An exposed isoleucine stands out on the regulatory protein RecX from Legionella. Side chains from two helices of an 84-residue minibinder gather around it, while others reach across a neighboring hydrophobic patch toward a target histidine.

The target sequence: MTKAYDCAVRLLARREHGMRELINKLTSKGFFLQESKEAVLKCQELNLQSDERFAESLCHTRFQQGYGPVRIMQELQAKYINKELIAQTLETYQEQWEEQAYLVWQKKFKDANSQLISDIQKQIRFLLYRGFPAEIAAKIVHRYQK

The starting binder: DEYKINLADAKILMQAYFEYKGYSKKAFEESFQKAKEIYNRAKKSGKMSEEELSKALEKYLQLLYLKDISPEKALEIFKKMLEQ

The two are predicted to dock like this:
Amino acid sequence: MTKAYDCAVRLLARREHGMRELINKLTSKGFFLQESKEAVLKCQELNLQSDERFAESLCHTRFQQGYGPVRIMQELQAKYINKELIAQTLETYQEQWEEQAYLVWQKKFKDANSQLISDIQKQIRFLLYRGFPAEIAAKIVHRYQK
Amino acid sequence: DEYKINLADAKILMQAYFEYKGYSKKAFEESFQKAKEIYNRAKKSGKMSEEELSKALEKYLQLLYLKDISPEKALEIFKKMLEQ
């Protein structure tokens, strides 16, 4: 067992990590790239590291924080999670994205003035920034105009 | 304090609205391109201030979002506001 492997196991004990994320952390700590890759591959073989568990964990955390599927997809892509796994992970919440957007909107803008287009624009931009699709953002904001 | 709507803001709002109403991507692109041409022509003429241009954009977006005016009619009104 190498020192890189021991470091990888300690990092995984604290939380799930993506494969590439973990390799990058090891190299940033001063381990050579090949040594880091070998350590992480061993963790995968022992089921200590899983991109599936990482994707599910990140998605759940961001959903609870009020982020939408576009933002979560972008974060998973930045962690080099394959696109089929990303789609599968986001589909788990498919029927909840619109309700989540409503709850996030309501928490931020409960008494919003809907007569000003600049206020409508700010509300849509906020939901887009949170990572909700444009169609959902427009639907939520339009539905609650007075 | 006073936020001024610009073309980038209009693009975002129009795209979201067109998607919500079920318009095609092509319909959005054509409508935005026409609005952009109208806006840029008025800006280049120098006859309107930045504030006047922004208010015209706000009215155009209001017609679409709050009044549910068709994209074609909203563009017609927008053009009349800027080419007088």
């Amino acid at each position: 067992m190498t020192k890189a492997y021991d470091c990888a196991v300690r990092l995984l004990a604290r939380r799930e990590h993506g494969m590439r994320e973990l390799i990058n952390k090891l190299t940033s700590k001063g381990f050579f790239l090949q040594e880091s890759k070998e350590a992480v591959l061993k963790c995968q073989e022992l089921n200590l590291q899983s991109d599936e568990r990482f994707a599910e964990s990140l998605c759940h955390t961001r959903f609870q924080q009020g982020y939408g599927p576009v933002r979560i997809m972008q974060e998973l892509q930045a962690k080099y999670i394959n696109k089929e796994l990303i789609a599968q992970t986001l589909e788990t919440y498919q029927e909840q994205w619109e309700e989540q957007a409503y709850l996030v909107w309501q928490k931020k803008f409960k008494d919003a003035n809907s007569q000003l287009i600049s206020d409508i624009q700010k509300q849509i931009r906020f939901l887009l920034y949170r990572g909700f699709p444009a169609e959902i953002a427009a639907k939520i904001v339009h539905r609650y105009q007075k | 304090d006073e936020y001024k709507i610009n073309l980038a803001d209009a693009k975002i709002l129009m795209q979201a609205y067109f998607e919500y109403k079920g318009y095609s991507k092509k319909a959005f692109e054509e409508s935005f391109q026409k609005a952009k041409e109208i806006y840029n022509r008025a800006k280049k003429s120098g006859k309107m201030s930045e504030e006047e241009l922004s208010k015209a954009l706000e009215k155009y977006l209001q017609l679409l979002y709050l009044k549910d005016i068709s994209p074609e009619k909203a563009l017609e009104i927008f053009k009349k506001m800027l080419e007088q």

Every structure and effect on binding described here is computed, with none measured in a laboratory. Each mutant is built on and compared with the best design so far, called the reference. Mutations are always in the binder, and residues numbered 115 or higher, including that isoleucine, Ile117, belong to the target.

## Asp9Glu and Glu58Arg

The binder's Asp9 forms a salt bridge with target Arg125 and meets Gln121 through packing and a backbone hydrogen bond. Glu58 rests against Ile117. Lengthening the first and reversing the charge of the second gives a mutant that underperforms in silico. It has no reliable docked position, and either mutation could be responsible.

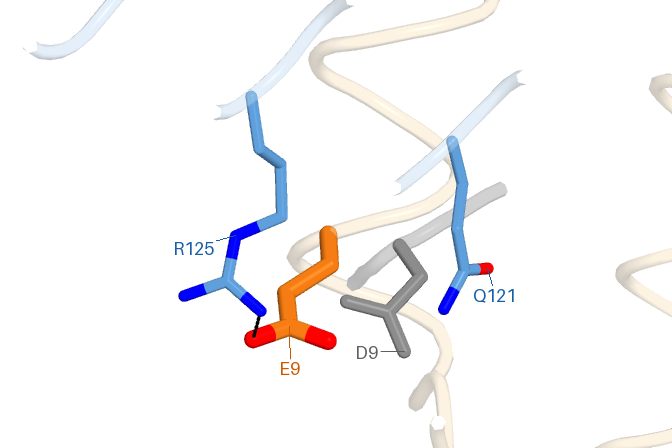
Asp9Glu beside Gln121 and Arg125, with the old side chain in gray, the new one in orange and target residues in blue. Throughout, dashed lines are the polar contacts of just the one model drawn; the text counts only contacts that most of the models share.

## Glu2Pro and Tyr65Trp

Glu2 sits in a binder loop without lasting target contact. Tyr65, on helix 3, lies against Ile117, Ile120, Ile124 and His142, with a backbone hydrogen bond to the histidine. With proline and tryptophan in their places, the mutant comes out ahead in the prediction and becomes the reference.

Trp65 gives up Ile117 but keeps the other contacts and adds Ala138 and Val141. Elsewhere, Gln62 picks up Ile117 and Asp9 loses its hydrogen bond to Gln121. The larger ring probably covers the hydrophobic patch more fully, though Pro2, which stays off the target, could contribute indirectly.

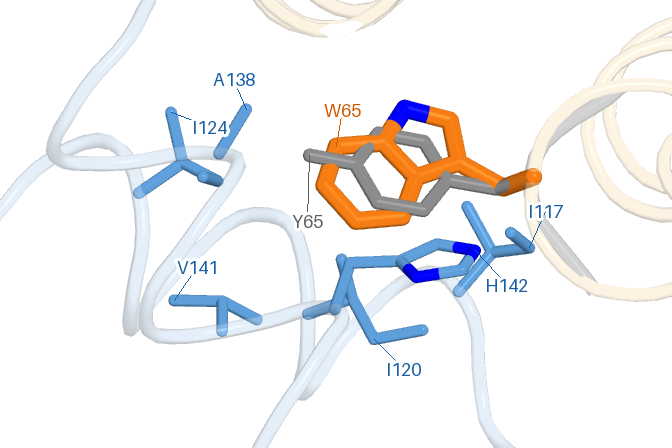
Tyr65Trp among target Ile117, Ile120, Ile124, Ala138, Val141 and His142.

## Tyr3Leu and Tyr20Lys

Tyr3, in a loop, only grazes Ser118 and Gln121, whereas Tyr20 on helix 1 lies across Ala138, Lys139 and His142. Replacing both is strongly disfavored by the calculation, and no convincing complex emerges. A lysine at position 20 removes a broad ring and puts positive charge near target Lys139, a plausible cause that this pair cannot isolate.

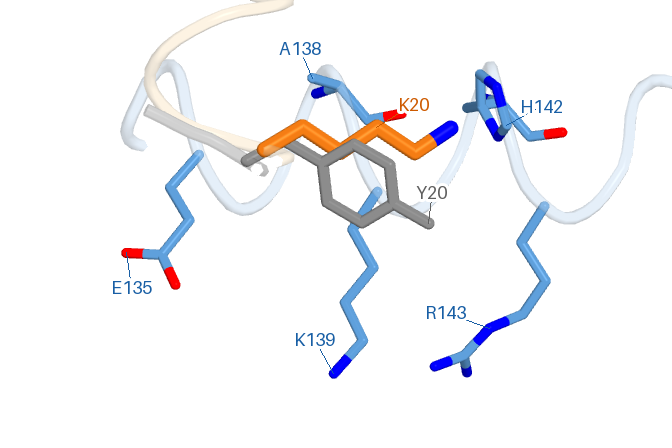
Tyr20Lys overlaid on the reference pose, near target Ala138, Lys139 and His142.

## Glu19Ala

Glu19 on helix 1 touches target Glu135. Trimming it to alanine leaves the ranking about the same, and the reference stays. Ala19 still reaches Glu135, suggesting that this contact does not need the acidic group.

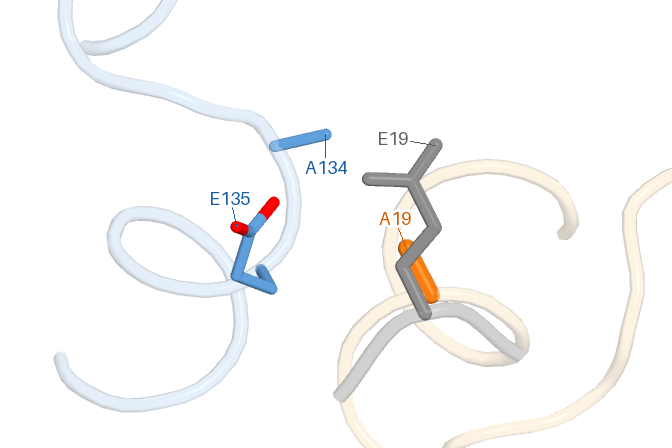
Glu19Ala beside target Ala134 and Glu135.

## Leu66His

Leu66 on helix 3 leans against Ile120 and the target loop residue Gln115. With histidine here, the design is expected to be a stronger binder, and the mutation is carried forward.

His66 lets go of Ile120 but stays against Gln115 and hydrogen bonds to its backbone, while Trp65 gains contact with Ile117. Loops often leave backbone groups available for bonding, which likely explains why a polar ring suits this spot.

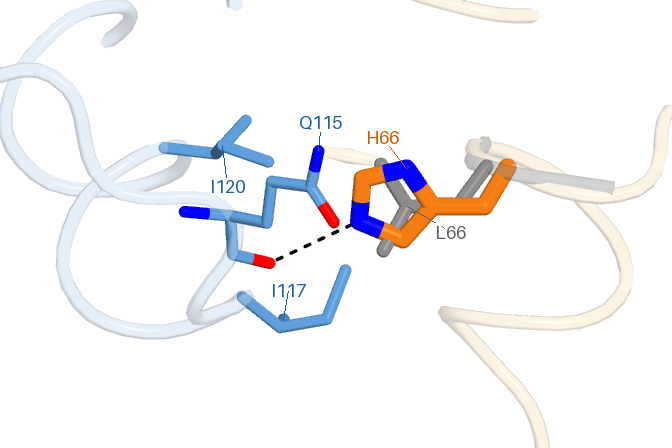
Leu66His with target Gln115, Ile117 and Ile120.

## Tyr20Asp and Glu58Ile

A short acid replaces the binder ring that covers Ala138, Lys139 and His142, and isoleucine replaces the glutamate next to Ile117. The mutant ranks far lower and cannot be placed on the target with confidence. Lost aromatic packing may be to blame, as may a branched side chain less suited to helix 3.

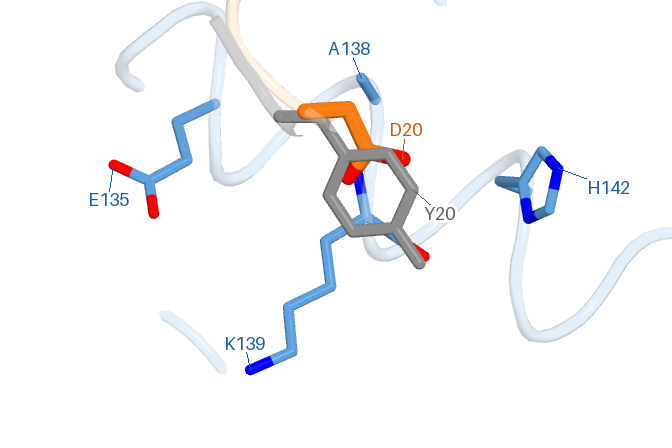
Tyr20Asp overlaid on the reference pose, near target Glu135, Ala138, Lys139 and His142.

## Tyr17Phe and Glu58Gln

Tyr17 on helix 1, which brushes Ala138 and His142, loses its hydroxyl. Glu58, beside Ile117, keeps its shape but loses its charge. Together these mutations come out far behind in the prediction. With no dependable complex, contacts cannot explain the drop, and the hydroxyl, the charge or both may matter.

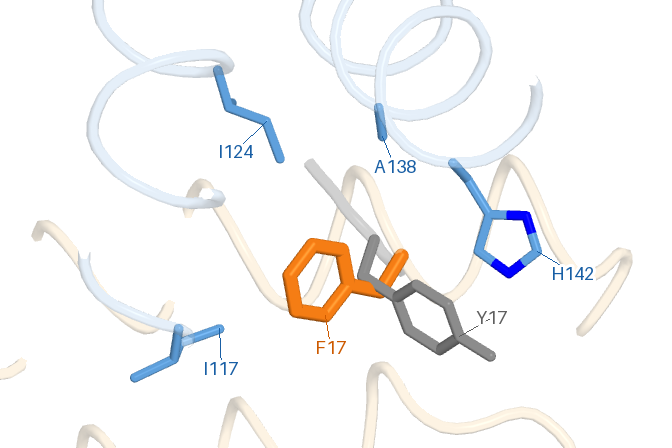
Tyr17Phe with target Ile117, Ile124, Ala138 and His142.

## Glu58Phe

Here Glu58 changes alone, offering an aromatic ring to its target neighbor Ile117. The mutant underperforms badly in silico and finds no clear binding position. A hydrophobic neighbor evidently does not guarantee a hydrophobic preference. Every replacement so far removes the negative charge, so that may be what counts, though the contacts do not show why.

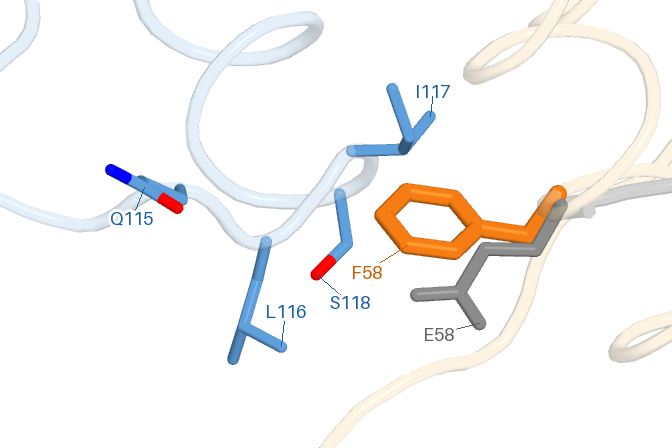
Glu58Phe overlaid on the reference pose, near target Gln115, Leu116, Ile117 and Ser118.

## Ala16Met

Ala16 on helix 1 sits against target Ala134. Methionine in its place is expected to make a much weaker binder, and the modelled docking becomes uncertain. Two facing alanines let helices approach closely, so there is probably no room for a long side chain.

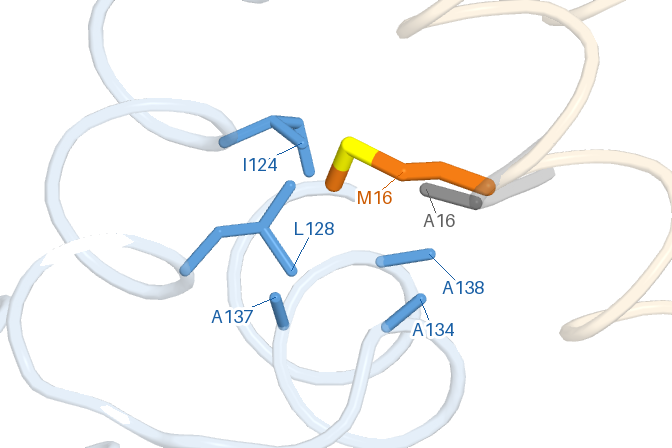
Ala16Met overlaid on the reference pose, near target Ile124, Leu128, Ala134, Ala137 and Ala138.

## Tyr20His and Glu58Phe

This mutant puts a smaller, more polar ring where Tyr20 meets Ala138, Lys139 and His142, and phenylalanine where Glu58 meets Ile117. It ranks far lower, without a trustworthy complex. Glu58Phe causes a large drop by itself, so this says little about histidine at position 20.

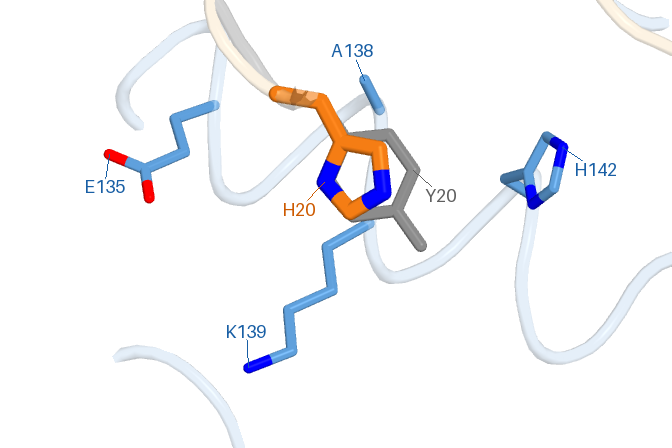
Tyr20His overlaid on the reference pose, near target Glu135, Ala138, Lys139 and His142.

## Tyr17Trp

Tyr17, only just in reach of Ala138 and His142, becomes tryptophan. The mutant outperforms the reference in silico and takes its place.

Trp17 settles against target His142, while Trp65 loses its contact with Ile117. The larger ring system likely closes a gap that tyrosine leaves open, joining Tyr20 and Trp65 in an aromatic cluster around the histidine.

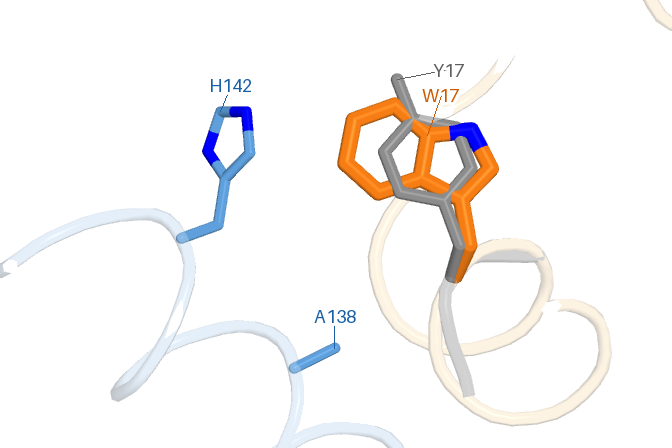
Tyr17Trp beside target Ala138 and His142.

## Glu19Ala and Glu50Asp

Two binder glutamates are shortened: Glu19, which touches Glu135, and Glu50 on helix 3, which has no regular target partner. The prediction is essentially level, so neither mutation is kept. Ala19 touches both Ala134 and Glu135 to no apparent benefit, and Asp50 stays out of the interface.

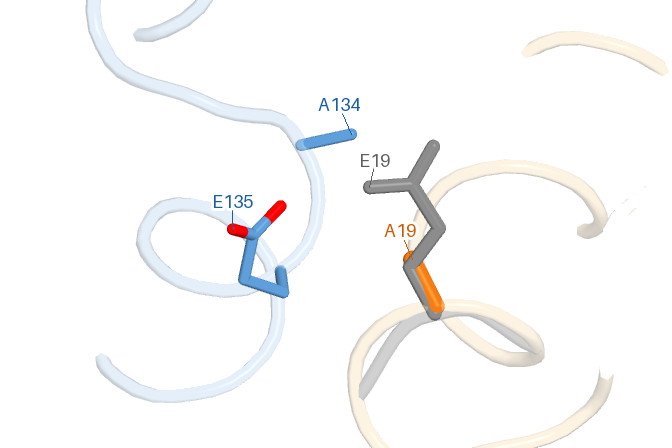
Glu19Ala next to target Ala134 and Glu135.

## Ala16Met alongside Trp17

Methionine again replaces the alanine facing target Ala134, now with tryptophan next door in the binder. The calculation heavily disfavors it and yields no credible docking. The same result in both backgrounds supports the idea that space here is tight.

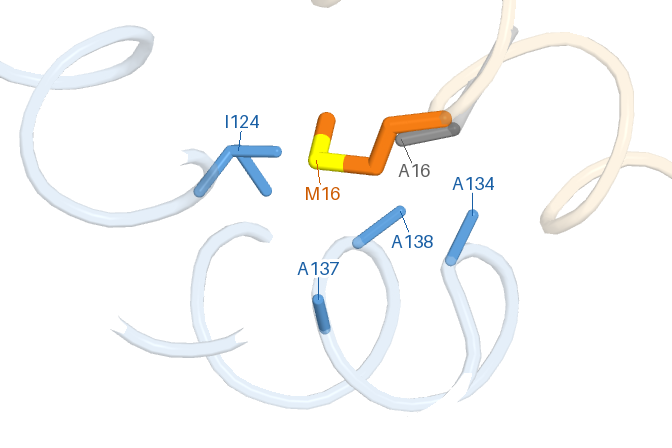
Ala16Met overlaid on the reference pose, near target Ile124, Ala134, Ala137 and Ala138.

## Asp1Gly

The binder's first residue, which makes no persistent target contact, loses its side chain. The mutant ranks about level and is not adopted. Gly1 also stays clear of RecX, presumably why little changes.

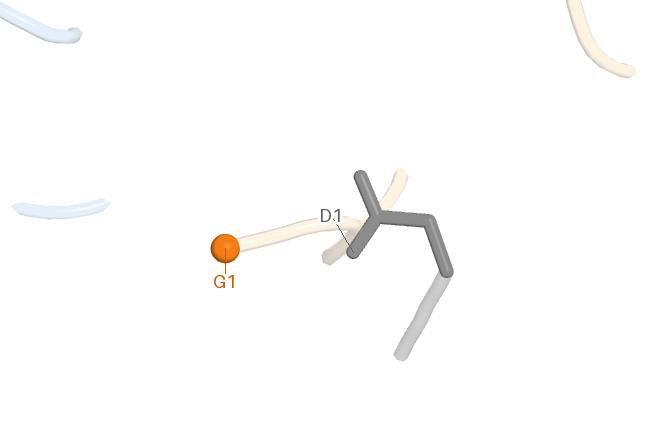
Asp1Gly, with the old binder overlaid on the new pose and no target residue close enough to draw.

## Gln62Ala

Gln62 on helix 3 contacts target Ile117. Alanine here is neither favored nor disfavored by the calculation, so glutamine remains. Ala62 keeps the contact, which suggests that the atoms nearest the backbone are enough.

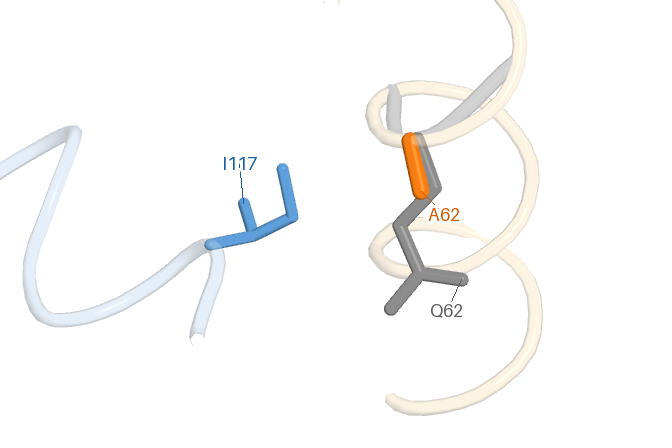
Gln62Ala beside target Ile117.

## Glu19Ala alongside Trp17 and His66

The glutamate touching target Glu135 is trimmed on its own in the current reference. The two designs perform alike in silico, and Glu19 stays. Alanine again preserves the contact, consistent with a tolerant position at the edge of the site.

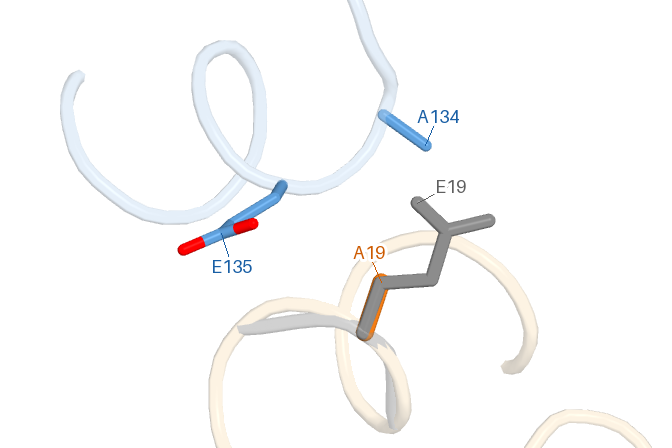
Glu19Ala with target Ala134 and Glu135.

## His66Leu

His66, which rests on Gln115 and hydrogen bonds to its backbone, reverts to leucine. The mutant comes out behind in the prediction, so histidine is retained.

Leu66 still touches Gln115 but cannot make the bond, and an added contact between binder Leu13 and Ile124 does not compensate. Both directions of this swap point to the hydrogen bond as the likely advantage.

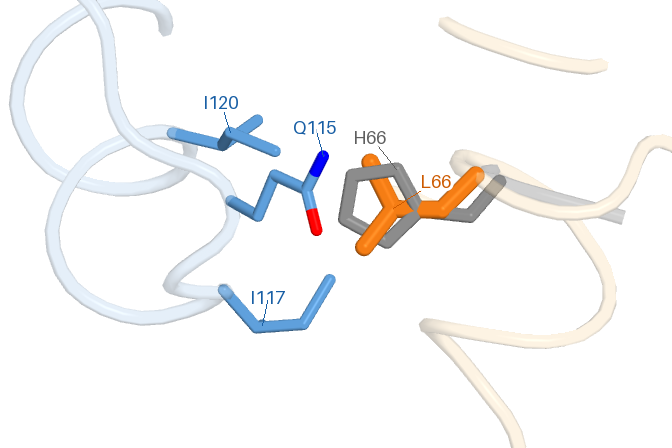
His66Leu with target Gln115, Ile117 and Ile120.

## Ser24Thr

Ser24, in a binder loop with no sustained target contact, gains a methyl group. Predicted binding is about unchanged, and the reference stands. Thr24 finds no target partner either, so the addition probably has little to act on.

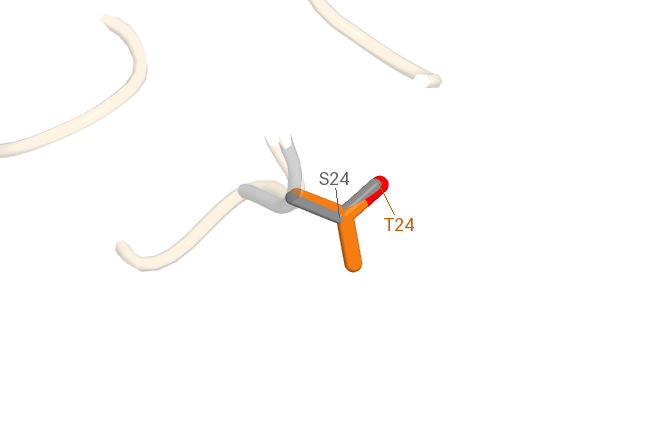
Ser24Thr, with no target residue near enough to be shown.

## Gln15Glu and Gln62Ala

Gln15 on helix 1, which lacks a stable target contact, becomes acidic, while Gln62 beside Ile117 shrinks to alanine. The pair roughly ties with the reference in the prediction and is not carried forward. Glu15 stays off the target and Ala62 still meets Ile117, so the interface appears undisturbed.

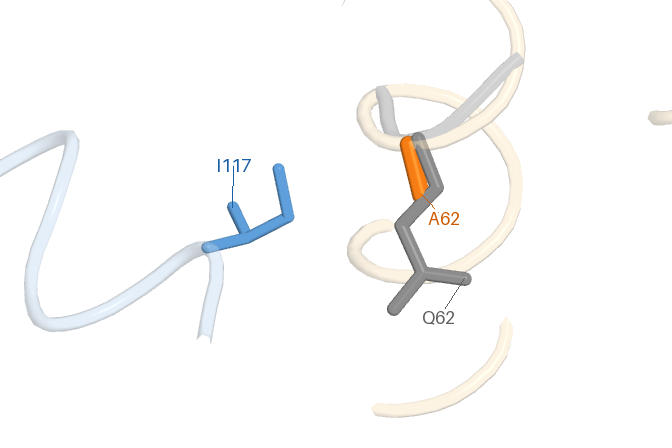
Gln62Ala next to target Ile117.

## The final design

The best design carries Glu2Pro, Tyr17Trp, Tyr65Trp and Leu66His. It ranks far higher than the start, and its interface is predicted with confidence.

Its sequence: DPYKINLADAKILMQAWFEYKGYSKKAFEESFQKAKEIYNRAKKSGKMSEEELSKALEKYLQLLWHKDISPEKALEIFKKMLEQ

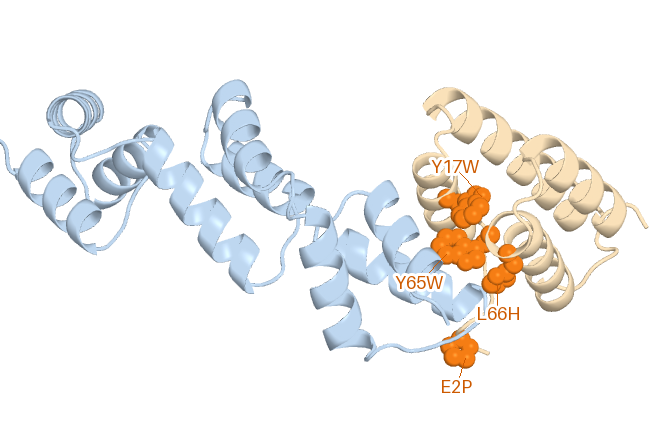
The final complex, with the target in pale blue, the binder in pale orange and side chains that differ from the start as orange spheres.

## What RecX wants from a binder

The predictions favor large aromatics around target His142: Trp17 against the histidine, Tyr20 extending over Ala138 and Lys139, and Trp65 covering Ile120, Ile124, Ala138 and Val141. Of these, only Trp17 is supported by a single mutation. At binder position 66, they favor a side chain that can hydrogen bond to the backbone of Gln115, as histidine does.

Target Ile117 is surrounded by the binder's Ile5, Leu13, Glu58, Leu61 and Gln62, while Asp9 pairs with Arg125. Alanine is tolerated at positions 19 and 62, and the mutations tried at 1, 15, 24 and 50 make little difference.

The calculations argue against bulk at position 16, where alanine fits against Ala134, and against phenylalanine at 58. Keeping both Glu58 and Tyr20 is the safer course, since every mutant lacking either ranks lower.